# Designing a nanobody against a Rho-GAP domain-containing protein

Target, a Rho-GAP domain-containing protein from Betaproteobacteria: MSTAGLFSRTGVRYEVALDVLGAIIAHHSEQIAIERDKPQPDENAIKVAELAKSSLRDLREALEPDDEDGIESVIQRFGQQARDLYASN

Starting nanobody, numbered sequentially along the chain: QVQLQESGGGLVQAGGSLRLSCAGSGRISDFFIVAWFRQAPGKEREFVSSIDWGSGSPVYRDSVKGRFTIARDNAANAVYLQMNSLKPEDTAVYYCAALDVIPTSPYWGQGTQVTVSS

Backbone model:
């Protein structure tokens, strides 16, 4: 990403979208680790979190800095959930 | 508020086919993933298949790959599980689940019975 792209509105929104996805991915990684440390882990709960994490990771890796529609879609679709994670922490 | 309704279960002979449907009373498209789980008597509920609502990308447990196909229908606000080449070990109650991005508490349907006779 260029310096000009970093300071543009699209560049700022791209970083916001990556941060949104990253926060949710991190939450699932933490929940999986917590569940695996239990005496009898719930394998279905782990599988659900792994499905979510894998899909979000693929989306984050595929998102391009010049894809304005994709960037805004991520923020609109996932932004509230990420904000809720920060509020509860 | 989403209420999920499964349908399409029944009794079928081994080698036969069934198509399960999962429809939401609410906006199932607001969820991140829609998944099928199943539970045989005396066993733990297990994952069968899922679909990412946004991308349409499916996931399958190994034992059903090539036999089951999951698909979404955006217009009908529904997800389908096509089950081919059914085996007696596929006998279970099949549950639809709608999973949010933070899936600590999925919405579950009531289940539909699938019985595969030998």
């Amino acid at each position: 990403m260029s310096t000009a792209g970093l300071f543009s509105r699209t560049g700022v929104r791209y970083e916001v979208a990556l941060d949104v996805l990253g926060a949710i991915i991190a939450h699932h990684s933490e929940q999986i680790a917590i569940e695996r440390d239990k005496p009898q882990p719930d394998e279905n709960a782990i599988k659900v979190a792994e499905l979510a994490k894998s899909s979000l990771r693929d989306l984050r890796e595929a998102l391009e800095p010049d894809d304005e529609d994709g960037i805004e879609s991520v923020i609109q679709r996932f932004g509230q959930q990420a904000r809720d994670l920060y509020a509860s922490n | 508020q989403v209420q999920l309704q499964e349908s399409g279960g029944g009794l079928v002979q081994a080698g036969g086919s069934l198509r399960l449907s999962c429809a939401g009373s609410g906006r199932i498209s607001d969820f991140f993933i829609v998944a099928w789980f199943r539970q045989a008597p005396g066993k733990e509920r297990e994952f069968v298949s899922s679909i990412d609502w946004g991308s349409g990308s499916p996931v399958y447990r190994d034992s059903v790959k090539g036999r089951f196909t999951i698909a979404r229908d955006n217009a009908a606000n529904a997800v389908y599980l096509q089950m081919n080449s059914l085996k007696p070990e596929d006998t279970a109650v099949y549950y639809c689940a709608a999973l949010d991005v933070i899936p600590t508490s999925p919405y579950w349907g009531q289940g539909t019975q699938v019985t595969v006779s030998s």

All structures here are computed, so read every effect on binding as a prediction rather than a measurement.

## Mutant 1: F32S, I102V and P103S

Together, these changes rank better than the start, and this mutant becomes the parent sequence. In CDR1, Ser32 gives up the phenylalanine's contacts with target Ala52, Ser55, Leu56 and Phe78, while neighboring Phe31 gains target Leu59, Arg77 and Phe78. In CDR3, Val102 trades target His27 and Leu85 for Phe78, and Ser103 only grazes target His28 and Val48, where proline rested. No single change can take the credit.

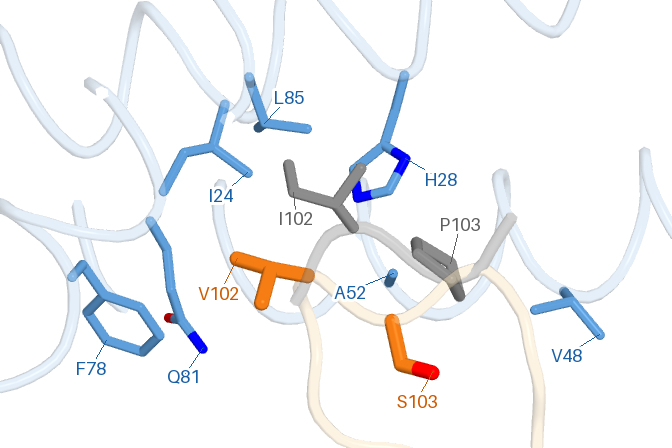
I102V and P103S near target Ile24, His28, Val48 and Phe78, with old side chains gray, new ones orange and target residues blue. Each close-up shows one of several predicted models, with close polar atoms joined by dashes; some don't hold up in repeat predictions, and the text doesn't count them.

## Mutant 2: D52S

This CDR2 change is predicted to bind more tightly and is kept. The aspartate hydrogen-bonded to target Ser55, which the serine only brushes. The contacts do not explain the gain, though removing a charge may lower the cost of shedding water.

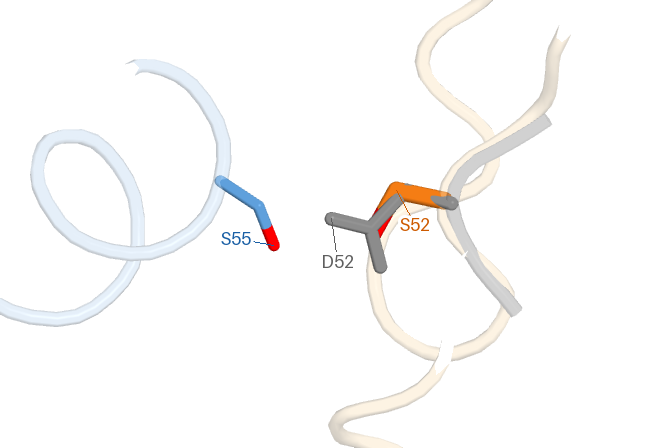
D52S beside target Ser55.

## Mutant 3: I33V

Shortening this CDR1 side chain ranks worse, so the parent sequence stands. Isoleucine reaches target Leu51 and Ser55, whereas valine retains only Leu51. The lost reach may matter more than the hydrogen bond that binder Ser52 gains to target Ser55.

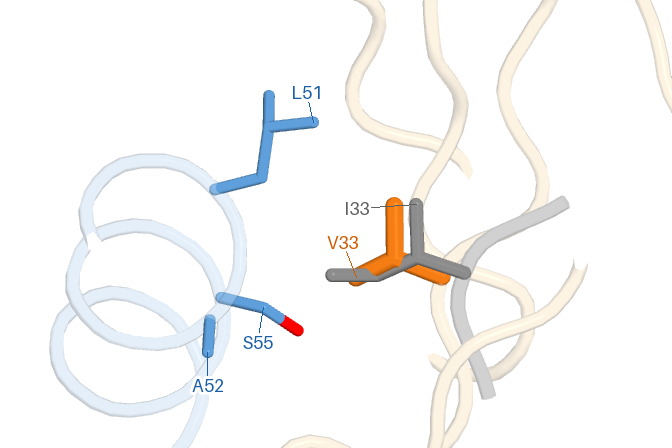
I33V with target Leu51, Ala52 and Ser55.

## Mutant 4: G54I, P58T and D100G

The three changes rank better and are carried forward. The binder repositions, and CDR2 Ile54 lies against target Ser55, Leu56, Leu59 and Phe78, where glycine made no lasting contact. Binder Phe31 withdraws from the last two. Gly100 in CDR3 forfeits a salt bridge to target Arg77, and position 58 stays off the interface. Covering the hydrophobic patch plausibly helps, but G54I is not tested alone.

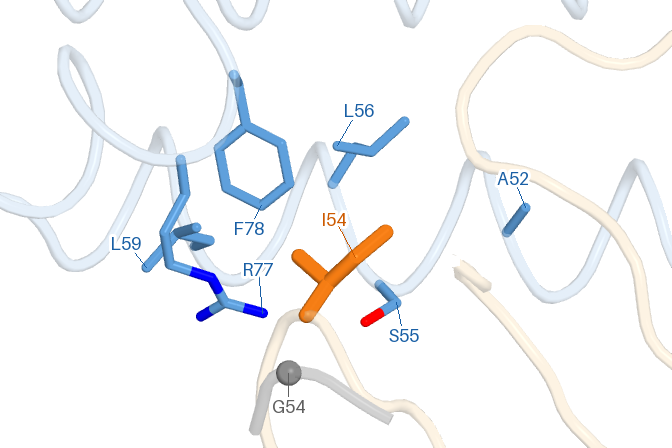
G54I with target Ser55, Leu56, Leu59 and Phe78, the old binder overlaid on the new pose.

## Mutant 5: I54L, G100D and V102I

Weaker binding is predicted, and the changes are dropped. As the binder moves, Leu54 keeps only target Phe78 of the isoleucine's partners. The restored Asp100 finds no salt bridge, and Ile102 lacks the valine's backbone hydrogen bond to target His27. Any of these could contribute.

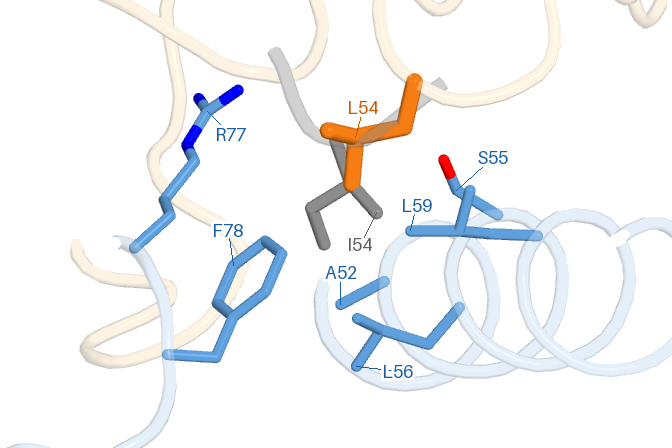
I54L with target Ser55, Leu56, Leu59 and Phe78.

## Mutant 6: S57T

The ranking is essentially unchanged, and the parent sequence stays. Ser57 in CDR2 only skims target Ser55, and threonine makes no persistent contact, so there seems to be little at stake.

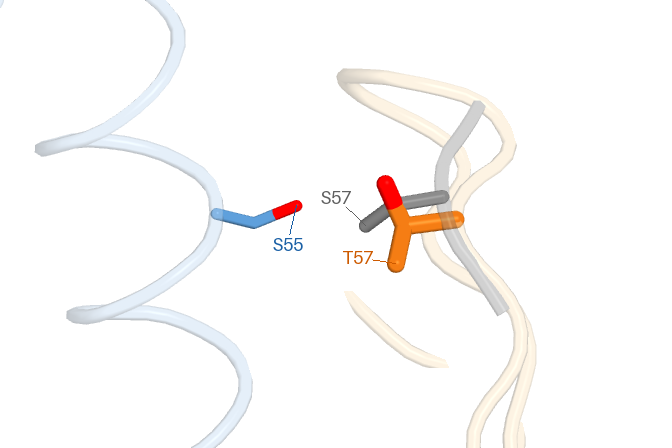
S57T near target Ser55.

## Mutant 7: S103N

This mutant ranks level with the parent sequence and is not adopted. Asn103 loses the serine's backbone hydrogen bond to target His27. The binder resettles, and gains elsewhere, including a bond from binder Ser32 to target Arg77, may balance the losses.

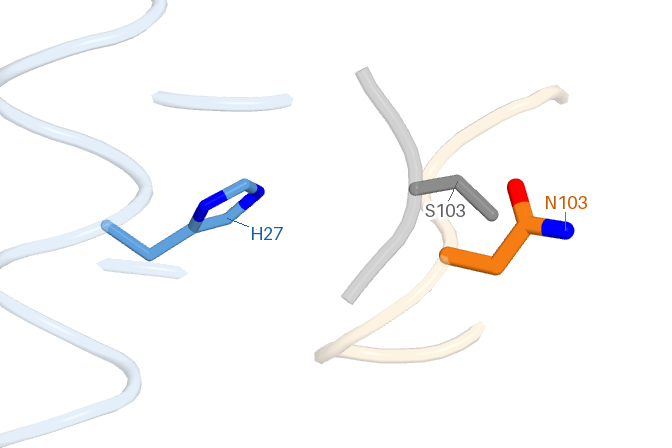
S103N near target His27.

## Mutant 8: S32L

Leucine is predicted to bind more tightly and joins the parent sequence. Where serine just reached target Ala52, Leu32 nestles among target His28, Ala52, Leu56 and Phe78. Because the change comes alone, the gain belongs to it, probably through filling a largely hydrophobic pocket.

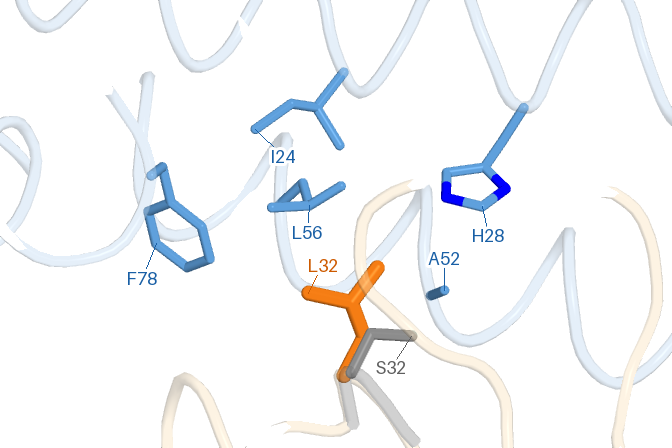
S32L among target His28, Ala52, Leu56 and Phe78.

## Mutant 9: L32H and S55H

The pair ranks far worse and is discarded. His32 keeps target Ala52, Leu56 and Phe78 but loses His28. Binder position 55 exchanges a light touch on target Ser55 for contact with Leu59. A polar ring may suit the leucine's pocket poorly, although either histidine could be responsible.

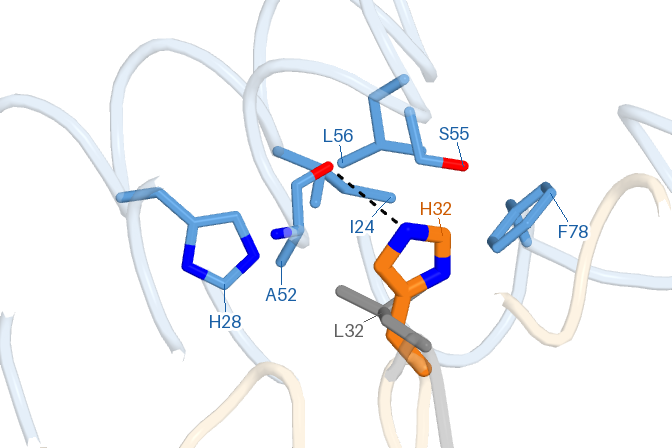
L32H with target His28, Ala52, Leu56 and Phe78.

## Mutant 10: W53M and S55T

These CDR2 changes rank better, giving a new parent sequence. Met53 loses the tryptophan's backbone hydrogen bond to target Arg77, and Thr55, like the serine before it, only grazes target Ser55. Framework Arg45 gains a backbone hydrogen bond to target Asn44, but the contacts offer no clear explanation.

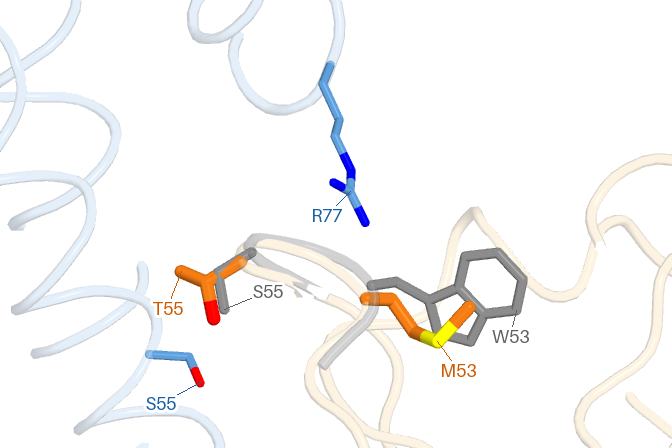
W53M and S55T near target Ser55 and Arg77.

## Mutant 11: L32Y

Tyrosine is predicted to bind far more weakly, so leucine stays. Tyr32 keeps all the leucine's partners, adds target Ile24 and hydrogen-bonds to target Gln81. However, binder Val101 loses its contacts with Ile24 and Phe78 and its backbone bond to target His28. The larger ring appears to crowd out CDR3: a residue can gain contacts at the expense of the whole interface.

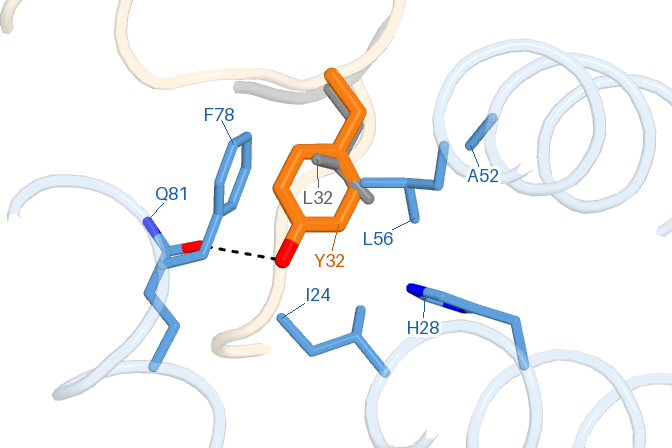
L32Y among target Ile24, His28, Phe78 and Gln81.

## Mutant 12: S29D, V101F and V102A

This combination ranks worse and is set aside. All three positions keep their backbone hydrogen bonds, but Phe101 trades target Ile24 for Arg77, and Ala102 no longer reaches target Gln81. Binder Phe31 also loses its backbone bond to Arg77. The valines may fit better, though Asp29 cannot be ruled out as a cause.

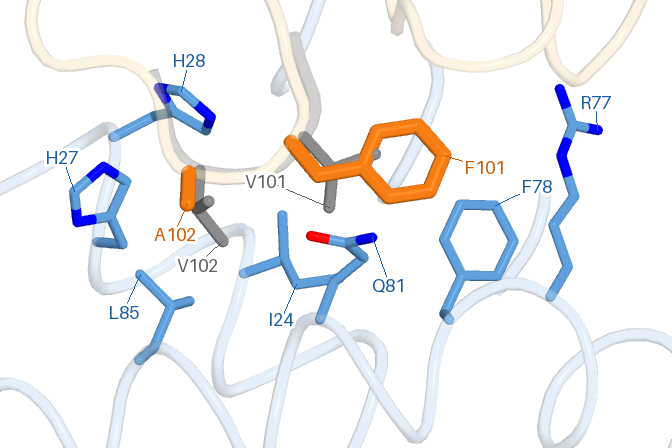
V101F and V102A with target Ile24, Arg77, Gln81 and Leu85.

## Mutant 13: I33N

Predicted binding hardly moves, and isoleucine is retained. It lies against target Val48, Leu51 and Ala52, whereas asparagine keeps Ala52 and hydrogen-bonds to the backbone of Val48. That bond may repay the lost hydrophobic contact, something valine's side chain could not do.

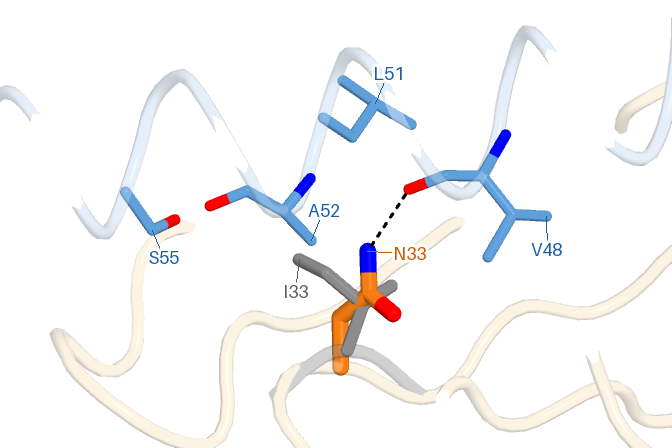
I33N with target Val48, Leu51 and Ala52.

## Mutant 14: L32R and V59M

The mutant ranks far worse than the parent sequence, which is kept. Arg32 hydrogen-bonds to target His28 and Gln81 but abandons Leu56 and Phe78. Met59 in CDR2 makes fuller contact with target Leu51, while binder Phe31 and Arg45 lose backbone bonds. A charge in the hydrophobic pocket is the likelier cause, though it is not isolated.

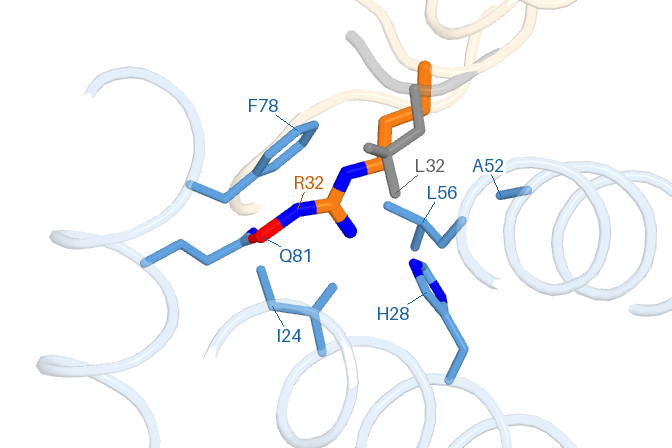
L32R with target His28, Leu56, Phe78 and Gln81.

## Mutant 15: T55N

Asparagine ranks about the same and is not taken forward. Like threonine, it only brushes target Ser55, and it adds a faint touch on target Asp58. Either small polar residue seems acceptable at this edge.

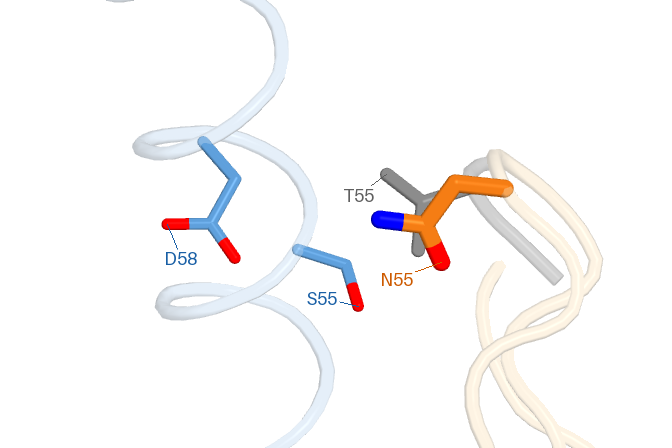
T55N near target Ser55 and Asp58.

## Mutant 16: S29A, F31R and L32R

Much weaker binding is predicted, and the parent sequence is kept. The binder shifts, and all three CDR1 positions disengage: 29 and 31 lose their backbone bonds to target Arg77, and 32 leaves its pocket. Two new positive charges near Arg77 may repel it, but the changes cannot be separated.

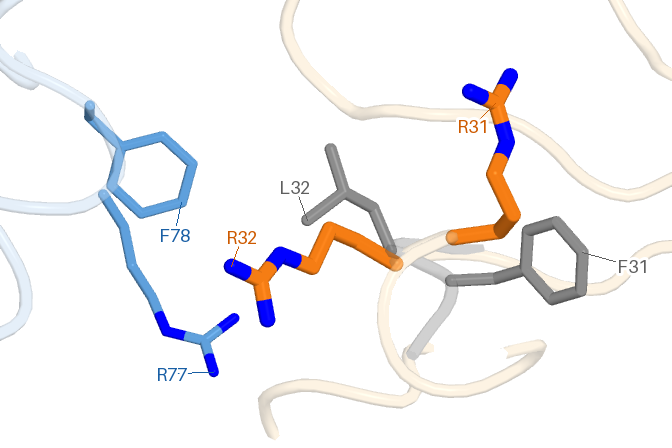
L32R and F31R with target Arg77 and Phe78, the old binder overlaid on the new pose.

## The final design

Mutant 10 is the best overall and ranks far better than the start, with a confidently predicted interface. It carries F32L, D52S, W53M, G54I, S55T, P58T, D100G, I102V and P103S.

Final sequence: QVQLQESGGGLVQAGGSLRLSCAGSGRISDFLIVAWFRQAPGKEREFVSSISMITGSTVYRDSVKGRFTIARDNAANAVYLQMNSLKPEDTAVYYCAALGVVSTSPYWGQGTQVTVSS

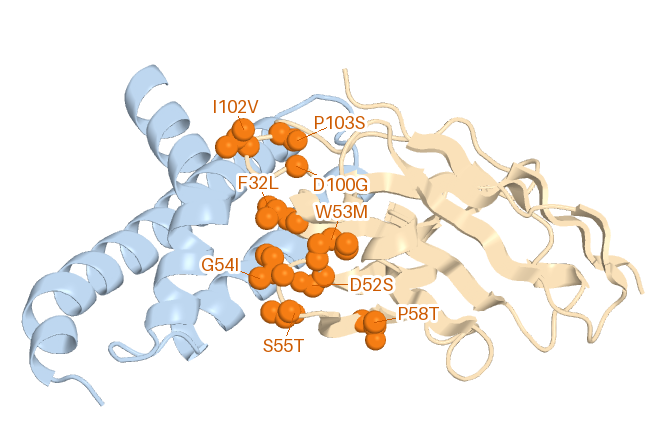
The final complex, with the target pale blue, the binder pale orange and side chains that differ from the start as orange spheres.

## What this target wants from a binder

The predictions favor medium-sized aliphatic side chains against the target's helices. The clearest case is binder Leu32, among target His28, Ala52, Leu56 and Phe78. Grouped changes also suggest isoleucine at binder position 54, covering target Leu56 and Leu59, and valines at 101 and 102, spanning target Ile24, Phe78, Gln81 and Leu85. Position 33 accepts isoleucine or asparagine, and serine is preferred to aspartate at 52.

In the model, backbone hydrogen bonds tie CDR1 to target Arg77 and CDR3 to target His27 and His28. Framework Phe37 and Phe47 cover target Val48 and Leu51, although neither was varied. Binder positions 55 and 57 tolerate the small polar swaps tried.

The predictions argue against valine at binder position 33 and, most strongly, against tyrosine at 32. Histidine and arginine at 32 also appear only in mutants that rank far worse. Avoid buying an extra hydrogen bond there at the cost of hydrophobic contact or of room for CDR3.